# Review of a minibinder against an invasion associated locus B family protein

The starting design is a 65-residue minibinder that lays its second strand alongside a strand of its target, an invasion associated locus B family protein from Alphaproteobacteria.

Target sequence: MIRTLSLLIFATLAAPAVANASDAVGTTDQSGDWTVRCVTRAGLPPCEIVQAVKRNDIDQNVLQFSLSYAGTADRYAVQFMLPLGLFVQGEALVRLDDKTNLGGYVFTRCEPQGCFIDRLVSRADLNPFFAAKKGIVAARETNGGTLVAPISFEGFGGAFKTMVAKNEAWAKTQTSKK

Starting design: MKIAVVKTRAPDDDDSLFKTVAKVTKRLEKNPKYPGVTFLFVVSPTDEELEDDDIEYEVSDEEDV

Modelled complex:
């Protein structure tokens, strides 16, 4: 009995981590320039993918691009957060790989941290993002200039796959609890 | 991701905007001062068409952060 493998567990920390995989909340993963981030979301799958830029002299993100589930069905919310000081009447321009323009990206609100663009999209509407290497979001400044914010798609496919896998695992635990 | 702010000028149309951003980005990617840096652009409108070699820009790089 003494040499029983239970010794092999000496990782006093290992077992709980696996059990907590059913509770994706609080976990993060990195895929290239994209972070998979999982937090409690009222009535929604917890995991999203995020690309953010923070400046060290400003204790907050100055640019953010995110993708999350927009309900319990396979619908997604694409969000950009851009700096304040933008002319928000009209569409922002989303352009991929210096050639493909995407329409339907409009500002929805400005909060103290920035101005937000939100768009509900289907899985098929994401196909250009899976094909892209890079992109930009462009918006007019109130002073007459144009802000052009960069987007990287490095690691986007891997991040999306991880997000889906974790959200599906989470959903199974929600059904089991009922 | 590390970012630097680039100020430049271009004619006030989308094609000129993107062409200028692409050209300046390509020059900055070759510059050994900015390895692995991604560029946020602030583009002011101009009345003048500039030749590729005449495009002026100013970089506020990460040491200003």
């Amino acid at each position: 009995m003494i040499r029983t493998l239970s010794l092999l567990i000496f990782a006093t920390l290992a077992a709980p981590a696996v059990a907590n995989a059913s509770d994706a909340v609080g976990t993060t993963d990195q895929s290239g320039d994209w972070t998979v981030r999982c937090v409690t979301r009222a009535g929604l799958p917890p995991c999203e993918i995020v690309q953010a830029v923070k400046r060290n002299d400003i204790d907050q993100n100055v640019l953010q691009f995110s993708l999350s589930y927009a309900g319990t069905a396979d619908r997604y919310a694409v969000q950009f957060m851009l700096p304040l000081g933008l002319f928000v009447q009209g569409e922002a321009l989303v352009r991929l790989d210096d050639k493909t323009n995407l329409g339907g990206y409009v500002f929805t609100r400005c909060e103290p941290q920035g101005c937000f663009i939100d768009r509900l999209v289907s899985r098929a509407d994401l196909n250009p993002f899976f094909a892209a290497k890079k992109g930009i979001v462009a918006a007019r400044e109130t002073n007459g200039g144009t802000l052009v914010a960069p987007i990287s798609f490095e690691g986007f496919g891997g991040a999306f796959k991880t997000m889906v896998a974790k959200n599906e695992a989470w959903a199974k635990t929600q059904t089991s609890k009922k | 991701m590390k970012i630097a702010v680039v100020k430049t000028r271009a004619p006030d149309d989308d094609d000129s905007l993107f062409k200028t951003v692409a050209k300046v980005t390509k020059r900055l990617e070759k510059n050994p001062k900015y390895p692995g840096v991604t560029f946020l652009f602030v583009v002011s409108p101009t009345d003048e068409e500039l030749e590729d070699d005449d495009i002026e820009y100013e970089v506020s790089d990460e040491e200003d952060v």

Nothing here has been assayed: all structures and effects on binding are a model's predictions.

Binder F41 and V43 pair with target V148 and T146 through backbone hydrogen bonds. Nearby, binder L40 sits among target L63, L147 and A149, and binder T38 rests on target P150. The binder's first helix adds L17, F18 and V21 to the interface, while its D12 forms a salt bridge with target R140. Both ends of the binder also touch the target.

## Round 1: Position 17

Swapping L to F at position 17 gives a design predicted to bind more weakly. Either helix residue lies against target T146 and V148, but with the ring present, binder V21 loses its contact with target V148. The rigid bulk may keep the helix from settling.

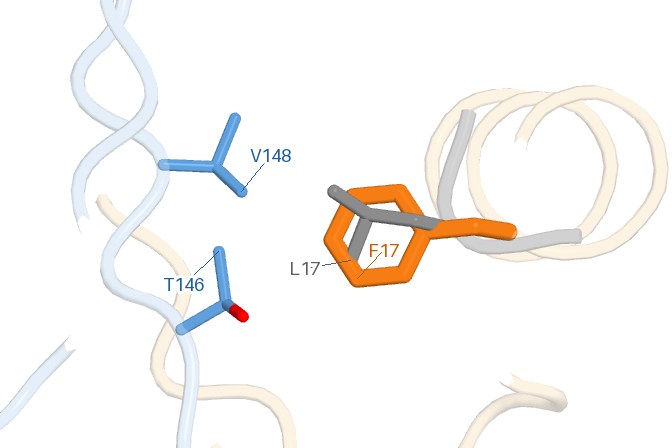
L to F at position 17, with the old side chain in gray, the new one in orange, and target T146 and V148 in blue. These views use one predicted model apiece and draw its polar contacts as dashes; the text counts only contacts that most of the models share.

## Round 2: Positions 21 and 41

With V to A at position 21 and F to H at position 41, the binder is predicted to bind far more weakly. Both original residues meet target V148, one from the helix and one through the strand backbone. The variant has no reliable placement, and neither swap can be blamed alone.

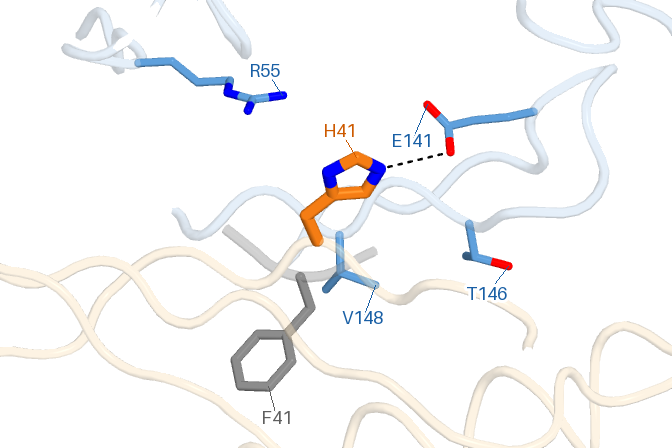
F to H at position 41, with target R55, E141, T146 and V148.

## Round 3: Position 43

Changing V to T at position 43 makes predicted binding much weaker. Threonine keeps the strand pairing with target T146 and adds a hydrogen bond to that residue's backbone. Elsewhere, binder D12 loses its salt bridge and binder L40 trades target L63 for V62, changes that may outweigh the added bond.

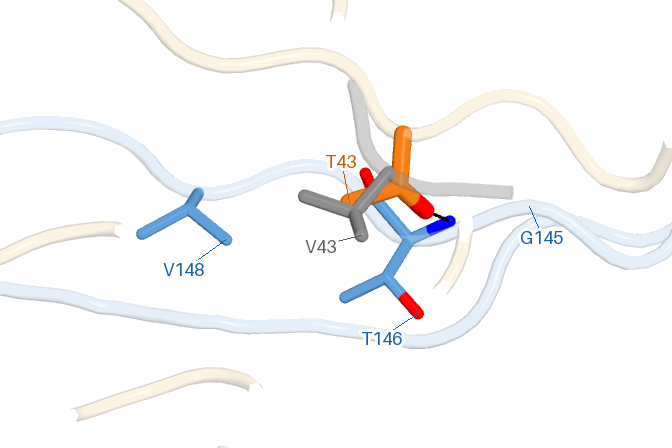
V to T at position 43, with target G145, T146 and V148.

## Round 4: Positions 39 and 40

A variant combining F to I at position 39 and L to V at position 40 is predicted to bind far more weakly. Beforehand, binder F39 only grazes target V148 and P150, while binder L40 nestles among target L63, L147 and A149. Afterward, the model finds no convincing arrangement, and the two effects cannot be separated.

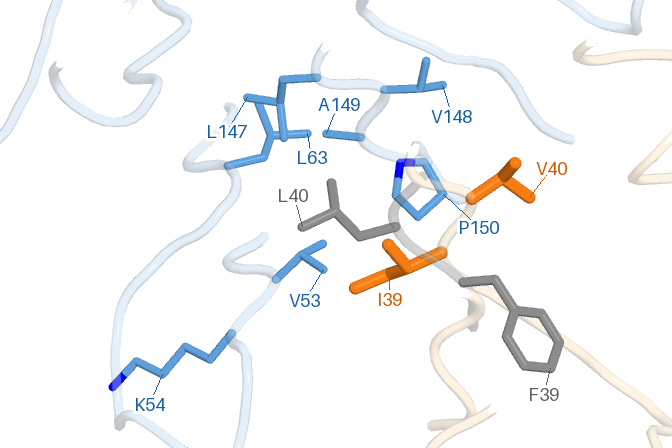
F to I at position 39 and L to V at position 40, with target V53, K54, L63 and L147 through P150.

## Round 5: Position 42

With V to L at position 42, the design is predicted to bind more tightly. Valine on this strand scarcely reaches target E141 and T146, whereas the longer leucine rests against target L147, plausibly burying more hydrophobic surface. This becomes the running best.

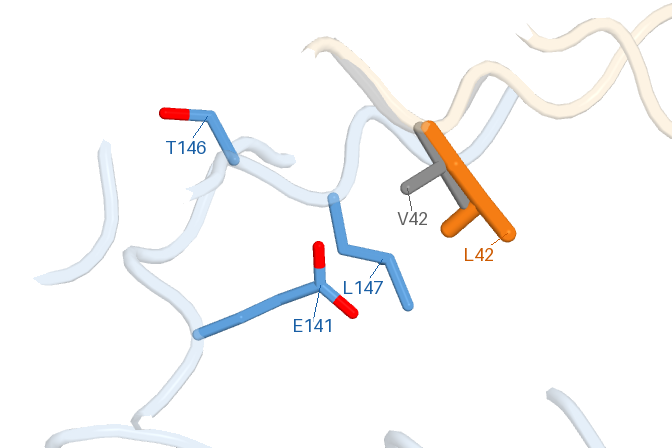
V to L at position 42, with target E141, T146 and L147.

## Round 6: Position 12

Swapping D to G at position 12 leaves predicted binding about the same. The loop gives up its salt bridge and now only brushes target R140, suggesting that the charge pair contributes little overall. The running best keeps D12.

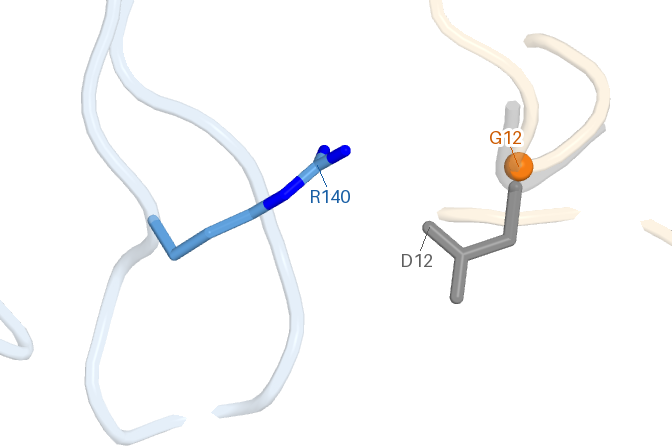
D to G at position 12, with target R140.

## Round 7: Position 18

After F to E at position 18, the binder is predicted to bind far more weakly. Phenylalanine reaches from the helix to target L93, R95 and I136; the variant cannot be placed with confidence. Despite the arginine, this patch probably needs a broad nonpolar partner, and burying a carboxylate is costly.

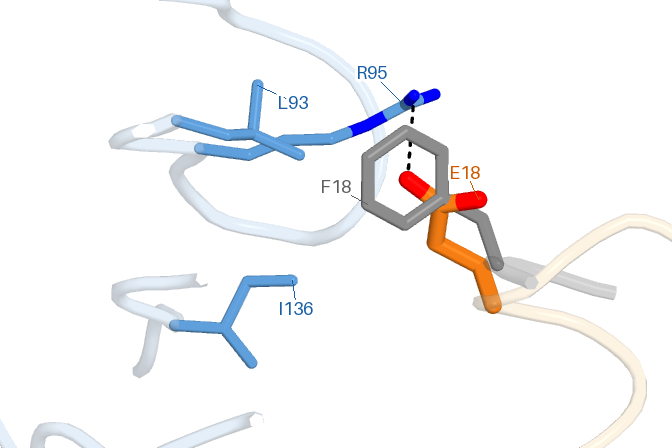
F to E at position 18, with target L93, R95 and I136.

## Round 8: Position 43

The swap of V to H at position 43 weakens predicted binding. Histidine preserves the backbone bond to target T146 and also leans against that residue, so the contacts do not explain the decline. Taken with threonine, it suggests a preference for a nonpolar side chain.

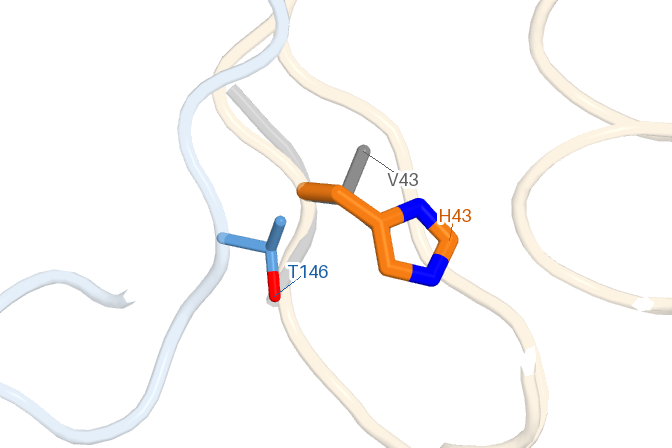
V to H at position 43, with target T146.

## Round 9: Position 40

Changing L to M at position 40 makes little difference to predicted binding. In the running best, leucine contacts target L63; methionine reaches both L63 and L147. A flexible hydrophobic chain of similar size seems an adequate substitute, but leucine stays.

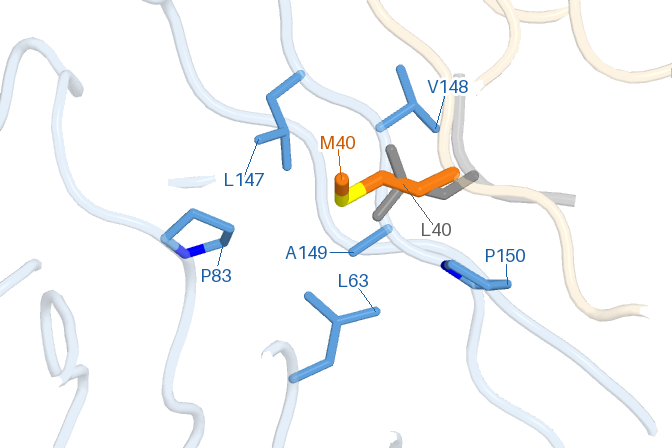
L to M at position 40, with target L63, P83 and L147 through P150.

## Round 10: Position 41

With F to V at position 41, the design is predicted to bind much more weakly. The backbone bond to target V148 survives, but the packing against it disappears. The binder shifts: its L40 gains target A149 and P150, its P45 meets target G145, and its D12 salt bridge breaks. The ring may help hold the strand in position.

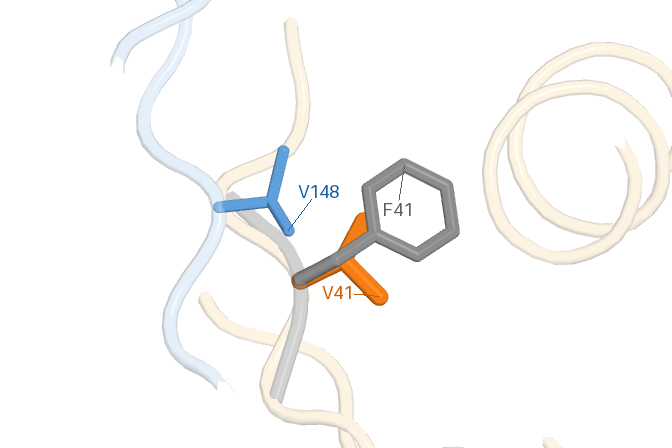
F to V at position 41, with target V148.

## Round 11: Position 38

Swapping T to K at position 38 yields a binder predicted to bind more tightly. Both strand residues rest on target P150, so the contacts offer no clear cause, though lysine's long aliphatic stem may suit the proline ring. K38 joins L42 in the running best.

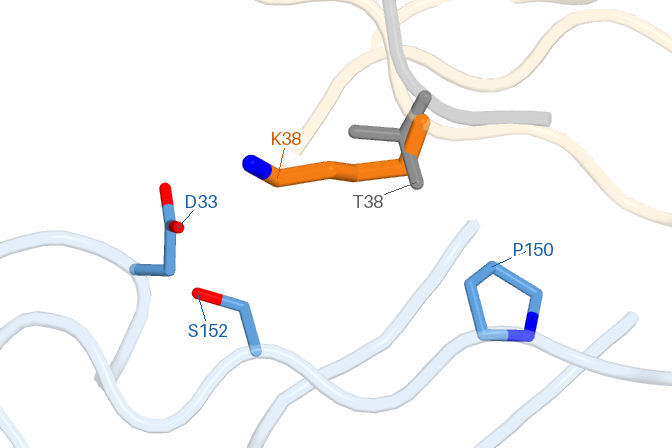
T to K at position 38, with target D33, P150 and S152.

## Round 12: Position 62

Predicted binding is essentially unchanged by E to V at position 62. Neither residue, in the binder's C-terminal loop, makes lasting contact with the target. The running best stays as it is.

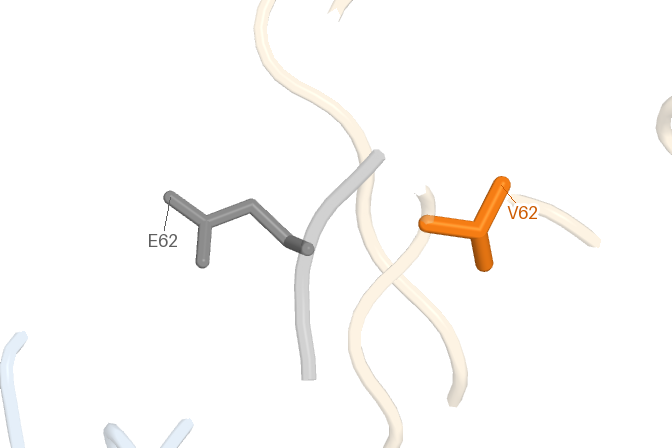
E to V at position 62, with the old binder laid onto the new pose and no target residue close enough to draw.

## Round 13: Positions 1 and 40

Together, M to L at position 1 and L to Y at position 40 give a design predicted to bind far more weakly. The binder's first residue moves from target Q51 to D33 and V53. Tyrosine keeps target L147, loses L63, and meets V62, A149 and P150. Its bulk may fit poorly, but either swap could be responsible.

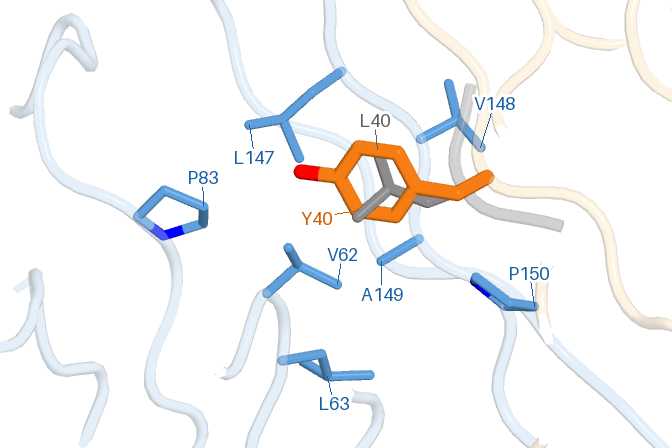
L to Y at position 40, with target V62, L63, P83 and L147 through P150.

## Round 14: Positions 62 and 63

With E to V at position 62 and E to D at position 63, the binder is predicted to bind more tightly. Previously unengaged, binder position 62 now lies against target R55 and V62. Binder D63 keeps glutamate's contact with target N56 and the hydrogen bond to its backbone, but exchanges target R55 for D57, despite their shared negative charge as aspartates. Binder V65 gains target V62 and P83, and binder L40 regains target A149.

Since the valine alone has little effect in round 12, the gain appears to need D63, alone or in partnership. Both swaps enter the running best.

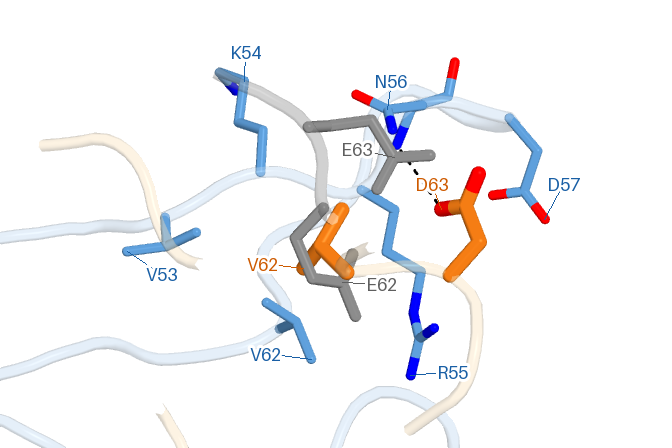
E to V at position 62 and E to D at position 63, with the old binder laid onto the new pose beside target V53 through D57 and V62.

## Round 15: Position 40

Changing L to I at position 40 leaves a design predicted to bind much more weakly. Isoleucine retains target L63 but loses L147 and A149. The tail loosens too: binder V62 leaves target R55 and V62, and binder D63 no longer packs against target N56. These side chains are isomers, so branching next to the backbone is the likely problem.

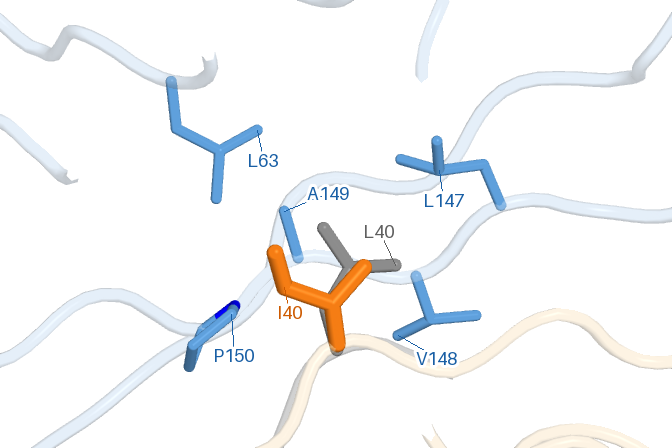
L to I at position 40, with target L63 and L147 through P150.

## Round 16: Position 40

The swap of L to P at position 40 makes predicted binding far weaker. Leucine spans target L63, L147 and A149, whereas the variant has no dependable bound structure. Proline lacks an amide hydrogen and restricts the backbone, which probably distorts the pairing strand.

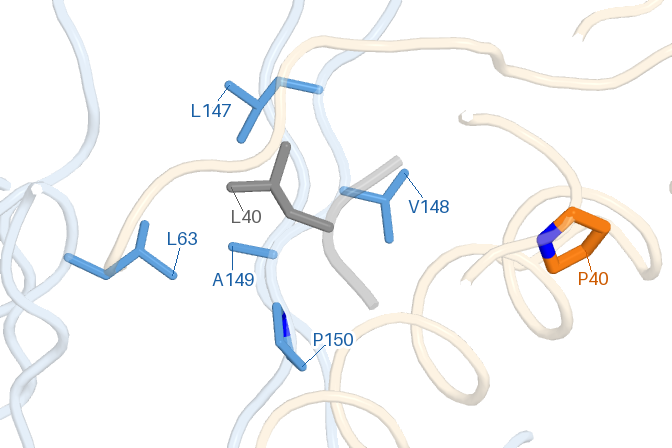
L to P at position 40, with the variant laid onto the earlier design's pose beside target L63 and L147 through P150.

## Round 17: Position 17

With L to M at position 17, the design is predicted to bind about as tightly as the running best. Leucine here touches target T146, and methionine adds V148. Its flexibility may let it fit where phenylalanine fits poorly. Leucine is retained.

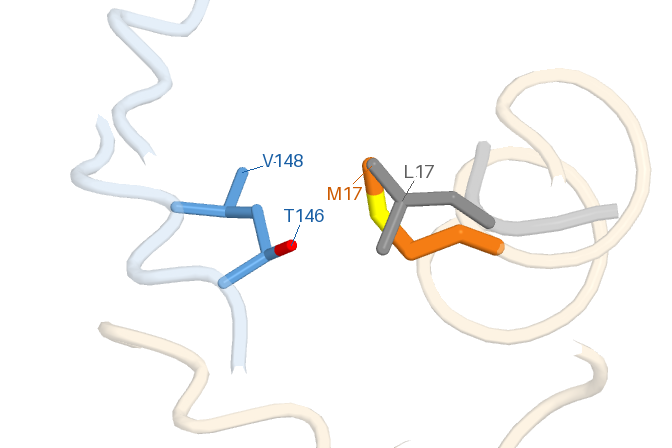
L to M at position 17, with target T146 and V148.

## The overall best design

Final sequence: MKIAVVKTRAPDDDDSLFKTVAKVTKRLEKNPKYPGVKFLFLVSPTDEELEDDDIEYEVSDVDDV

The round 14 design is predicted to bind far more tightly than the start, with a confidently modelled interface. It carries T to K at position 38, V to L at position 42, E to V at position 62 and E to D at position 63.

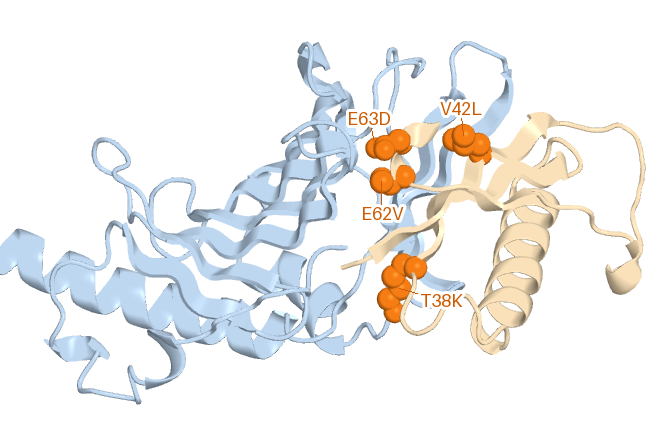
The whole final complex, with the target in pale blue, the binder in pale orange and side chains that differ from the start as orange spheres.

## What this target wants

The predictions favor a hydrophobic binder strand paired with target T146 and V148. Along it, they prefer leucine or methionine at 40, phenylalanine at 41, leucine at 42 to reach target L147, and valine at 43. Lysine is preferred to threonine at 38, beside target P150.

On the binder's helix, they favor phenylalanine at 18 against target L93, R95 and I136, and leucine or methionine at 17. In the tail, binder V62 with D63 engages the target loop from R55 to D57. The binder's D12 salt bridge appears dispensable.

The predictions argue against isoleucine or proline at binder position 40, valine at 41, polar residues at 43, glutamate at 18 and phenylalanine at 17. Valine and tyrosine at 40 and histidine at 41 are also suspect, though each appears only alongside another swap.